# Mutating a nanobody against a DUF2922 domain-containing protein

Target, a DUF2922 domain-containing protein from Desulfitobacteriaceae: MGLSTRKVARLVFTTAGGGTFTITLPDPREDVQVTEIVAAMESLIASDIYMTAVGALTGIKDAKIVDTTINDLFDPAAG

Starting nanobody, numbered sequentially along the chain: QVQLQESGGGSVQAGGSLRLSCVASGSIDNILITDWYRQAPGKQRELVAGINIRGKTFYGDFVKGRFTISRDNAKNTVYLQMDSLKPEDTAVYYCAAFQRLSPSGLAFYWGHGTQVTVSS

Predicted complex (target, then binder):
Amino acid sequence: MGLSTRKVARLVFTTAGGGTFTITLPDPREDVQVTEIVAAMESLIASDIYMTAVGALTGIKDAKIVDTTINDLFDPAAG
Amino acid sequence: QVQLQESGGGSVQAGGSLRLSCVASGSIDNILITDWYRQAPGKQRELVAGINIRGKTFYGDFVKGRFTISRDNAKNTVYLQMDSLKPEDTAVYYCAAFQRLSPSGLAFYWGHGTQVTVSS
């Protein structure tokens, strides 16, 4: 009732300037596979569409699903 | 939300050609990249080709000049022309797209896939 869940995929890239850049994908599919995520990140790198403050995307550093559950302890509209 | 609909799959003999189409509909503003991926039974899904909003194209190494990605912006359609098909090109081909939501946020969409079968 007062419990909500939000999922995002956080895709972390290395950059030409040496720092990292994170792209967020909201609402990933429930059945998303690691191989799909890796292929998507390779496309983002190959496309050369991102010009970040730290340079172009150069590689994959990390990818994770961040699942946030909020328990709303007071929700007068519930019911 | 973006909807992607693939078409053009089917069966051909080795050496033949097919043209796949991917029509985007819905809230299609700010699509930065449209891709084709493929997945054969028992294999990992792999990038075949992509085209970005500026028209830059890129291809998987296995393509070796046999496939061409193109876009018709008036029809919101991306094509994959597949020539010199080989039996190893047999797979389900998926359209996918990235849409910019914010400076660092993207939506990523897949189509349902279209089967390509190449007989020797």

All structures and binding changes described here are computed predictions, not measurements.

## 1. Positions 52 and 58

Changing the binder's asparagine 52 to leucine and phenylalanine 58 to serine places the mutant far below the running best, initially the starting design, in predicted binding. In CDR2, Asn52 donates a hydrogen bond to the backbone of target Ser47, while Phe58 covers target Ser43, Ala46 and Ser47. The mutant has no reliable pose, plausibly because it lacks both donor and ring.

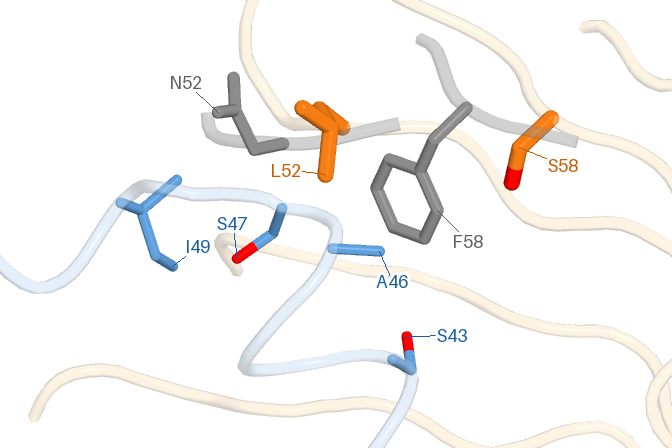
Asparagine 52 to leucine and phenylalanine 58 to serine near target Ser43, Ala46, Ser47 and Ile49, with old side chains gray, new ones orange and target residues blue. Dashes in these pictures mark polar contacts in a single prediction; the text goes by what most predictions agree on, which may be fewer bonds.

## 2. Positions 35 and 52

With aspartate 35 to phenylalanine and asparagine 52 to methionine, predicted target engagement falls sharply. Asp35, in CDR1, hydrogen-bonds to target Ser43. Neither replacement can reproduce the original polar contacts, which may explain why no dependable complex emerges.

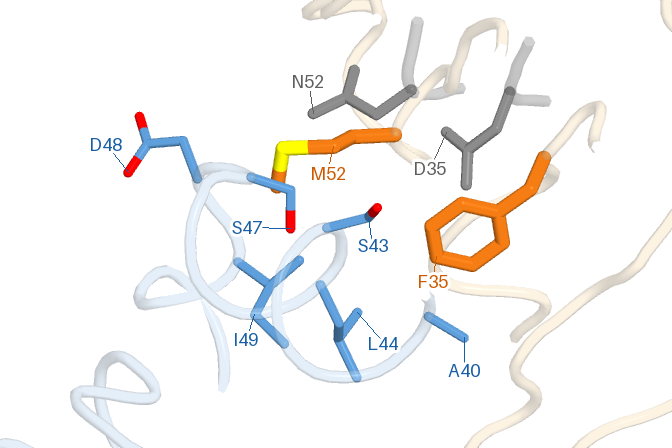
Aspartate 35 to phenylalanine and asparagine 52 to methionine near target Ser43, Ser47 and Ile49.

## 3. Positions 52 and 108

The complex bearing asparagine 52 to histidine and phenylalanine 108 to asparagine is predicted to be looser than with the running best. Phe108, in CDR3, lies against target Leu25 and Ala40, a nonpolar surface that probably suits an amide poorly. The pose is uncertain, and either mutation could be responsible.

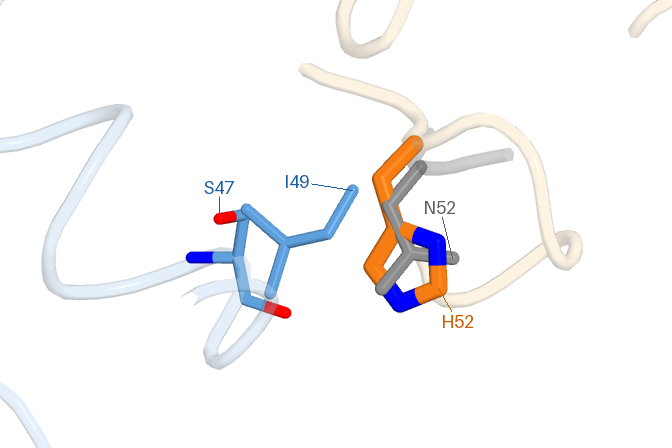
Asparagine 52 to histidine beside target Ser47 and Ile49.

## 4. Positions 35 and 106

Aspartate 35 to asparagine with leucine 106 to arginine ranks below the running best in predicted binding. Leu106, in CDR3, nestles among target Ile23, Leu44 and Tyr50 and pairs its backbone with target Thr24. Burying a charge there should be costly, although the mutant yields no trustworthy pose to support this reading.

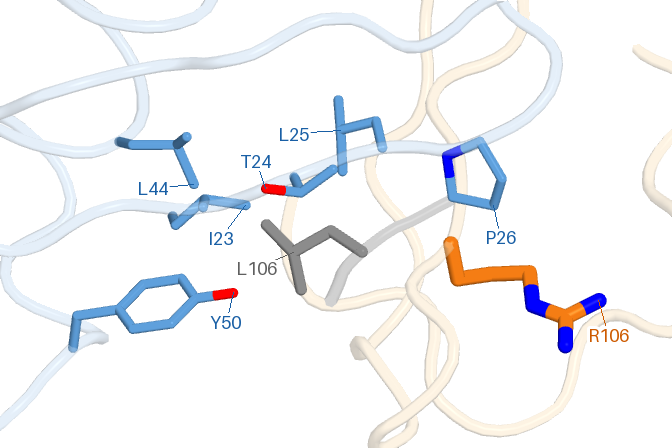
Leucine 106 to arginine among target Ile23, Thr24, Leu44 and Tyr50.

## 5. Positions 103 and 105

Proline 103 to alanine and glycine 105 to glutamine improve predicted engagement, and both CDR3 mutations are carried forward. Ala103, like the proline, only grazes target Phe21 and Tyr50. Whereas Gly105 merely brushes target Thr24, Gln105 rests against target Pro26. This added packing may account for the gain, though the mutations are not separated.

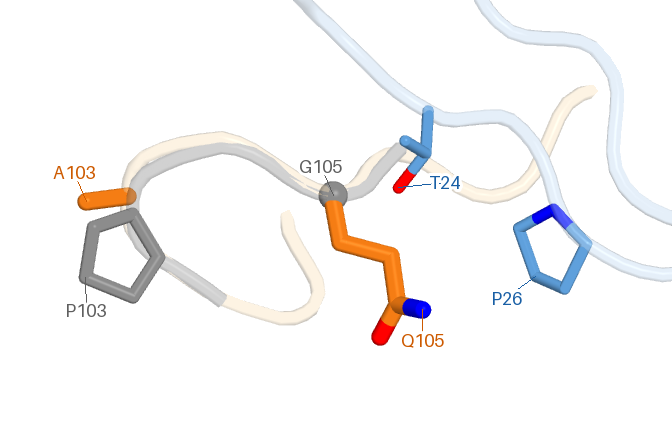
Proline 103 to alanine and glycine 105 to glutamine, with target Thr24 and Pro26.

## 6. Positions 33, 98, 104 and 108

Combining isoleucine 33 to valine, phenylalanine 98 to leucine, serine 104 to lysine and phenylalanine 108 to serine gives a complex expected to be looser than with the running best. Val33 withdraws from target Leu44, Ser47 and Ile49, Leu98 keeps target Leu44 but loses Ala40, and Ser108 scarcely reaches target Leu25. Lys104 gains packing on target Phe21, apparently too little to offset three smaller side chains.

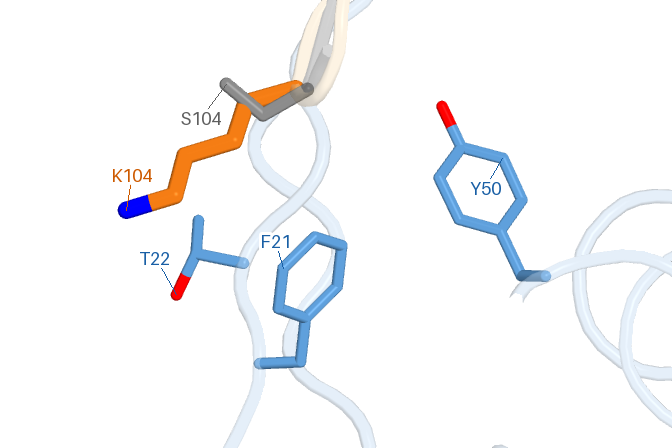
Serine 104 to lysine beside target Phe21, Thr22 and Tyr50.

## 7. Positions 104 and 108

Serine 104 to asparagine with phenylalanine 108 to leucine raises predicted binding, and this mutant becomes the running best. Asn104 preserves the backbone pairing with target Thr24, while adding contact with target Phe21 and a hydrogen bond to the backbone of target Thr22. Leu108 gives up target Ala40 but retains Leu25, suggesting that this position can do without a ring if it stays hydrophobic.

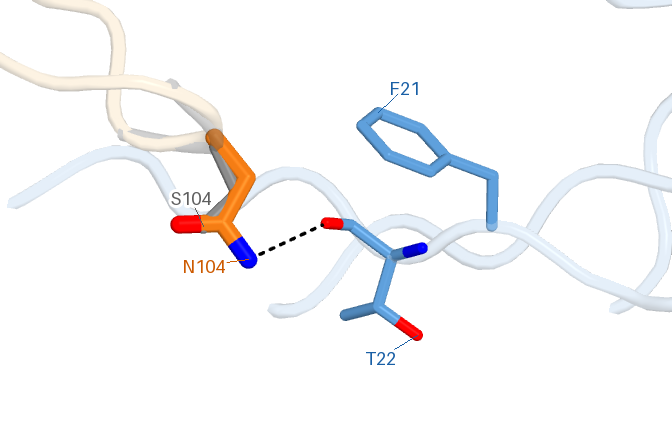
Serine 104 to asparagine beside target Phe21 and Thr22.

## 8. Positions 56, 98, 105 and 106

Lysine 56 to asparagine, phenylalanine 98 to methionine, glutamine 105 to valine and leucine 106 to proline together reduce predicted engagement greatly. Met98 retains target Ala40 and Leu44, and Val105 touches both target Thr24 and Pro26. However, Asn56 forfeits the salt bridge to target Asp48, and Pro106 loses target Leu44, Tyr50 and the backbone bond to Thr24. Proline has no amide hydrogen to donate, making it a likely contributor.

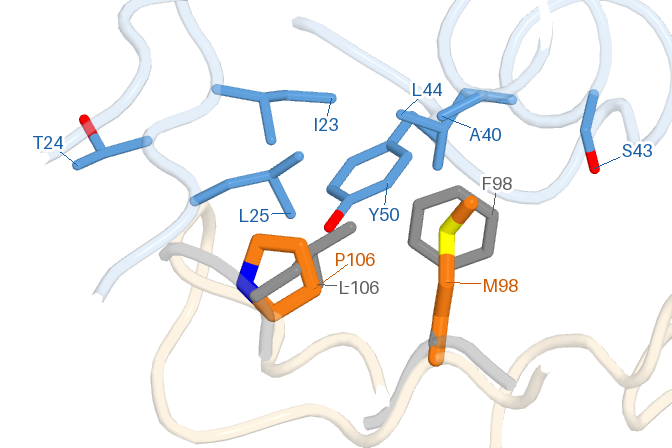
Leucine 106 to proline and phenylalanine 98 to methionine near target Ile23, Thr24, Ala40, Leu44 and Tyr50.

## 9. Positions 53 and 108

The binder bearing isoleucine 53 to threonine and leucine 108 to asparagine likely forms a looser complex than the running best. Position 53, in CDR2, only skims target Ile49 before and after. Asn108 largely lets go of target Leu25, and Asn104 loses its bond to target Thr22. As in mutants 3 and 6, a polar residue at 108 seems a poor partner for the target's leucine.

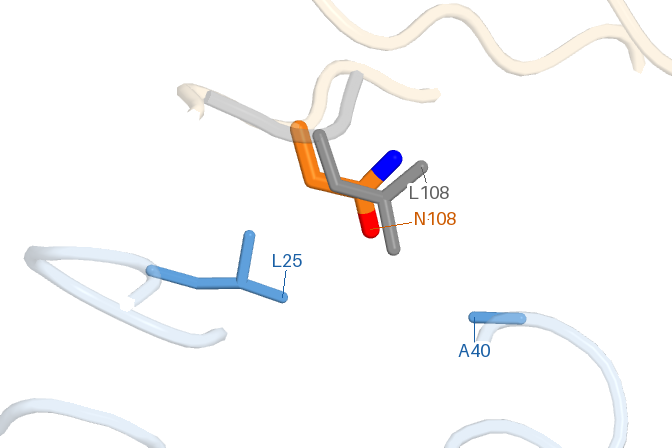
Leucine 108 to asparagine beside target Leu25 and Ala40.

## 10. Positions 52, 53, 105 and 107

Asparagine 52 to arginine, isoleucine 53 to phenylalanine, glutamine 105 to valine and alanine 107 to glycine place the mutant above the running best in predicted binding. All four are carried forward.

Arg52 hydrogen-bonds to the backbones of both target Ser47 and Asp48, in the loop following the helix. Its long, donor-rich side chain plausibly reaches carbonyls that leucine and methionine cannot bond to and histidine may miss. Phe53 packs against target Ile49, and Val105, at a strand-pairing segment where branched residues are typically comfortable, spans target Thr24 and Pro26. Position 107 makes no lasting contact in either form.

Elsewhere, framework Gln44 and Arg45 gain hydrogen bonds to target Thr35, while Ile33 loses target Leu44 and Asn104 its bond to target Thr22. No single mutation can be credited.

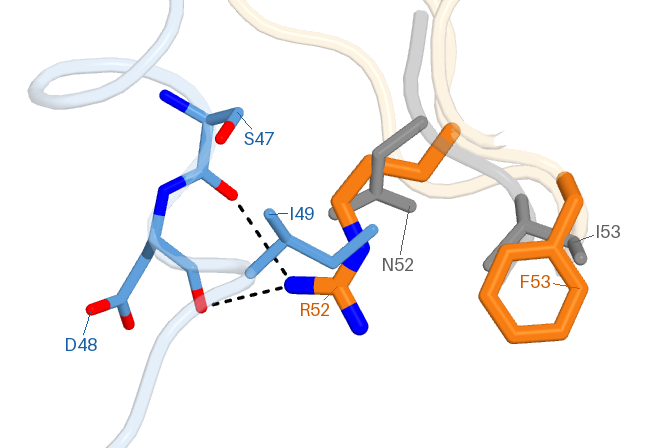
Asparagine 52 to arginine and isoleucine 53 to phenylalanine beside target Ser47, Asp48 and Ile49.

## 11. Positions 35 and 106

With aspartate 35 to asparagine and leucine 106 to aspartate, predicted engagement drops far below the running best. Asn35 still bonds to target Ser43. Asp106 keeps the backbone pairing and hydrogen-bonds to target Tyr50, but loses packing on that ring and on target Leu44. The framework bonds to target Thr35 also disappear. A carboxylate in a hydrophobic site is the more probable cause.

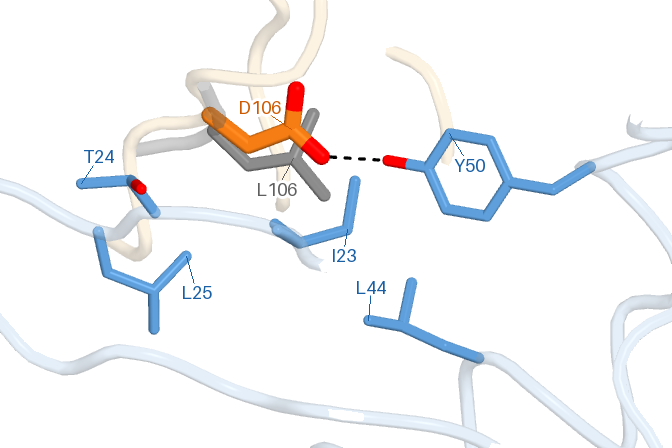
Leucine 106 to aspartate among target Ile23, Thr24, Leu44 and Tyr50.

## 12. Positions 58 and 106

Phenylalanine 58 to methionine with leucine 106 to asparagine is predicted to give a much looser complex. No credible pose remains. The mutant lacks both the flat ring against the target helix and the nonpolar side chain beside target Ile23 and Leu44, so either loss may matter.

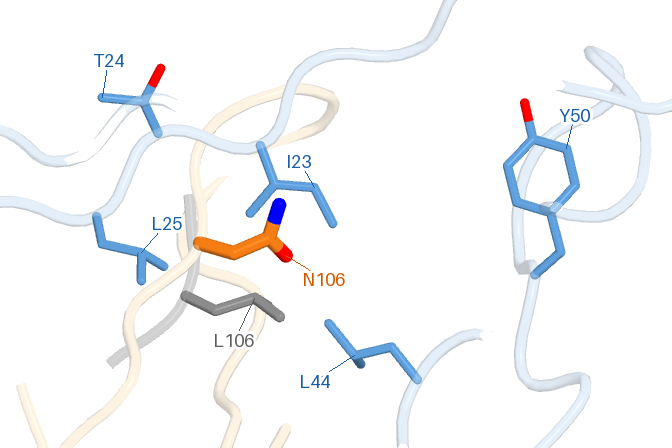
Leucine 106 to asparagine near target Ile23, Leu44 and Tyr50.

## 13. Positions 33 and 101

Isoleucine 33 to leucine and leucine 101 to tyrosine leave predicted binding about level with the running best, and neither is retained. Tyr101 takes over the CDR3 contact with target Pro26. Leu33 keeps target Ser47, but both it and Phe53 lose target Ile49. Hydrogen bonds gained from Ala103 to target Tyr50 and from Asn104 to target Thr22 may compensate.

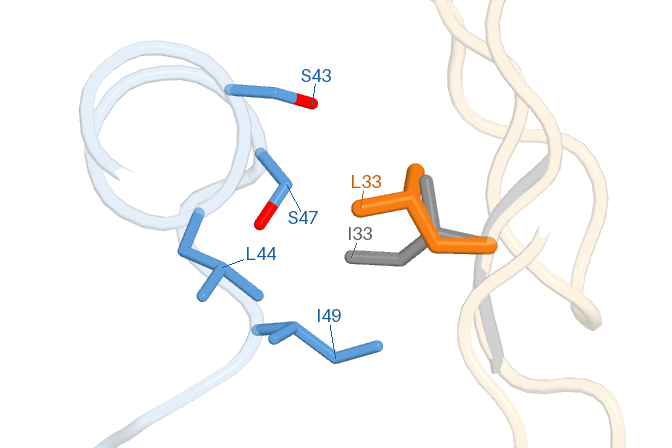
Isoleucine 33 to leucine near target Ser43, Leu44, Ser47 and Ile49.

## 14. Positions 33 and 58

Isoleucine 33 to tyrosine with phenylalanine 58 to serine sharply reduces predicted engagement. Tyr33 exchanges target Ser47 and Ile49 for Ser43 and Leu44, while Ser58 makes no persistent contact. Framework Tyr37 also loses target Ala40 and Ser43. Uncovering the target helix probably contributes, consistent with mutant 1, but the bulkier residue at 33 may share the blame.

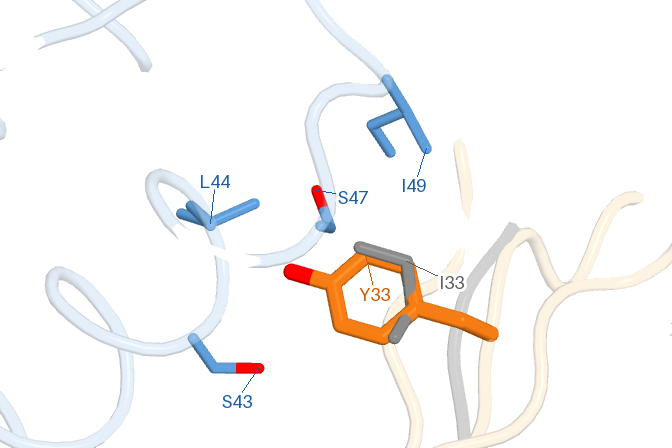
Isoleucine 33 to tyrosine near target Ser43, Leu44, Ser47 and Ile49.

## 15. Positions 33 and 106

The complex bearing isoleucine 33 to proline and leucine 106 to lysine is likely far looser than with the running best. Its geometry cannot be predicted reliably. Proline may distort CDR1 where it meets target Ser47 and Ile49, and lysine again brings charge to the hydrophobic site that Leu106 fills.

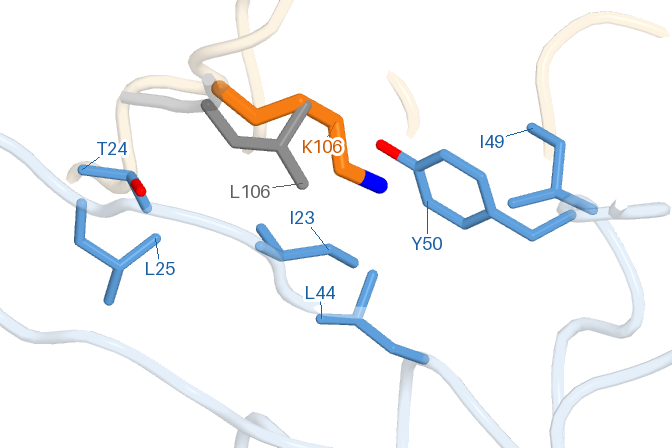
Leucine 106 to lysine, laid onto the earlier design's pose, among target Ile23, Leu44 and Tyr50.

## 16. Positions 98 and 105

Phenylalanine 98 to arginine with valine 105 to isoleucine ranks far below the running best in predicted binding. The mutant has no well-defined pose. Isoleucine adds just one carbon near target Thr24 and Pro26, so suspicion falls on arginine, which replaces a CDR3 ring lying on the nonpolar target Ala40 and Leu44.

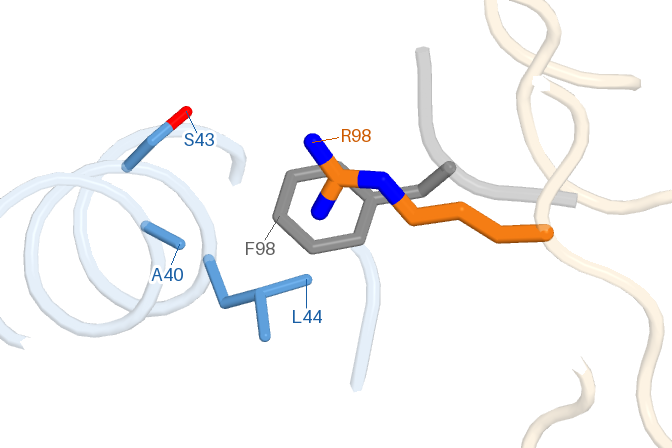
Phenylalanine 98 to arginine beside target Ala40, Ser43 and Leu44.

## 17. Positions 103 and 104

With alanine 103 to proline and asparagine 104 to serine, predicted engagement is comparable to the running best, which stays unchanged. Pro103 loses only a glancing contact with target Tyr50, and Ser104 retains both target Phe21 and the backbone bond to Thr24. These reversions hint that the gains in mutants 5 and 7 owe more to positions 105 and 108, although the surrounding sequence now differs.

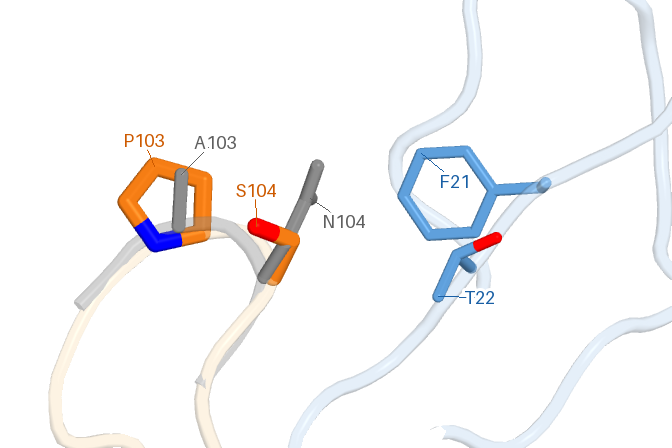
Alanine 103 to proline and asparagine 104 to serine, with target Phe21 and Thr22.

## What the target favors

The overall best is mutant 10, which has a confidently modelled interface and far better predicted binding than the starting design. It accumulates Arg52, Phe53, Ala103, Asn104, Val105, Gly107 and Leu108.

Final sequence: QVQLQESGGGSVQAGGSLRLSCVASGSIDNILITDWYRQAPGKQRELVAGIRFRGKTFYGDFVKGRFTISRDNAKNTVYLQMDSLKPEDTAVYYCAAFQRLSANVLGLYWGHGTQVTVSS

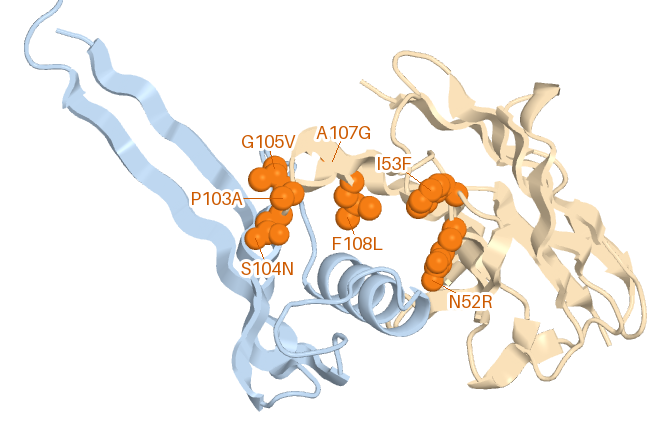
The final complex, with the target pale blue, the binder pale orange and side chains that differ from the start as orange spheres.

The predictions favor a binder that grips the target's strand and helix together, though every mutant combines mutations and individual roles remain inferred. In CDR3, the backbones of residues 104 and 106 pair with target Thr24, and Leu106 fills the site between target Ile23, Leu44 and Tyr50. Phe98 covers target Ala40 and Leu44, a hydrophobic residue at 108 meets target Leu25, and valine or glutamine at 105 reaches target Pro26. Positions 101, 103 and 104 appear more permissive.

Along the helix and following loop, the models favor a ring at 58, isoleucine or leucine at 33, and Asp35 bonded to target Ser43, with framework Tyr37, Gln44 and Arg45 lining the helix. A long donor such as Arg52 suits the backbone of target Ser47 and Asp48, alongside Phe53 on target Ile49.

The predictions argue against charged or polar residues or proline at 106, small polar residues at 58 or 108, arginine at 98, and purely nonpolar side chains at 52.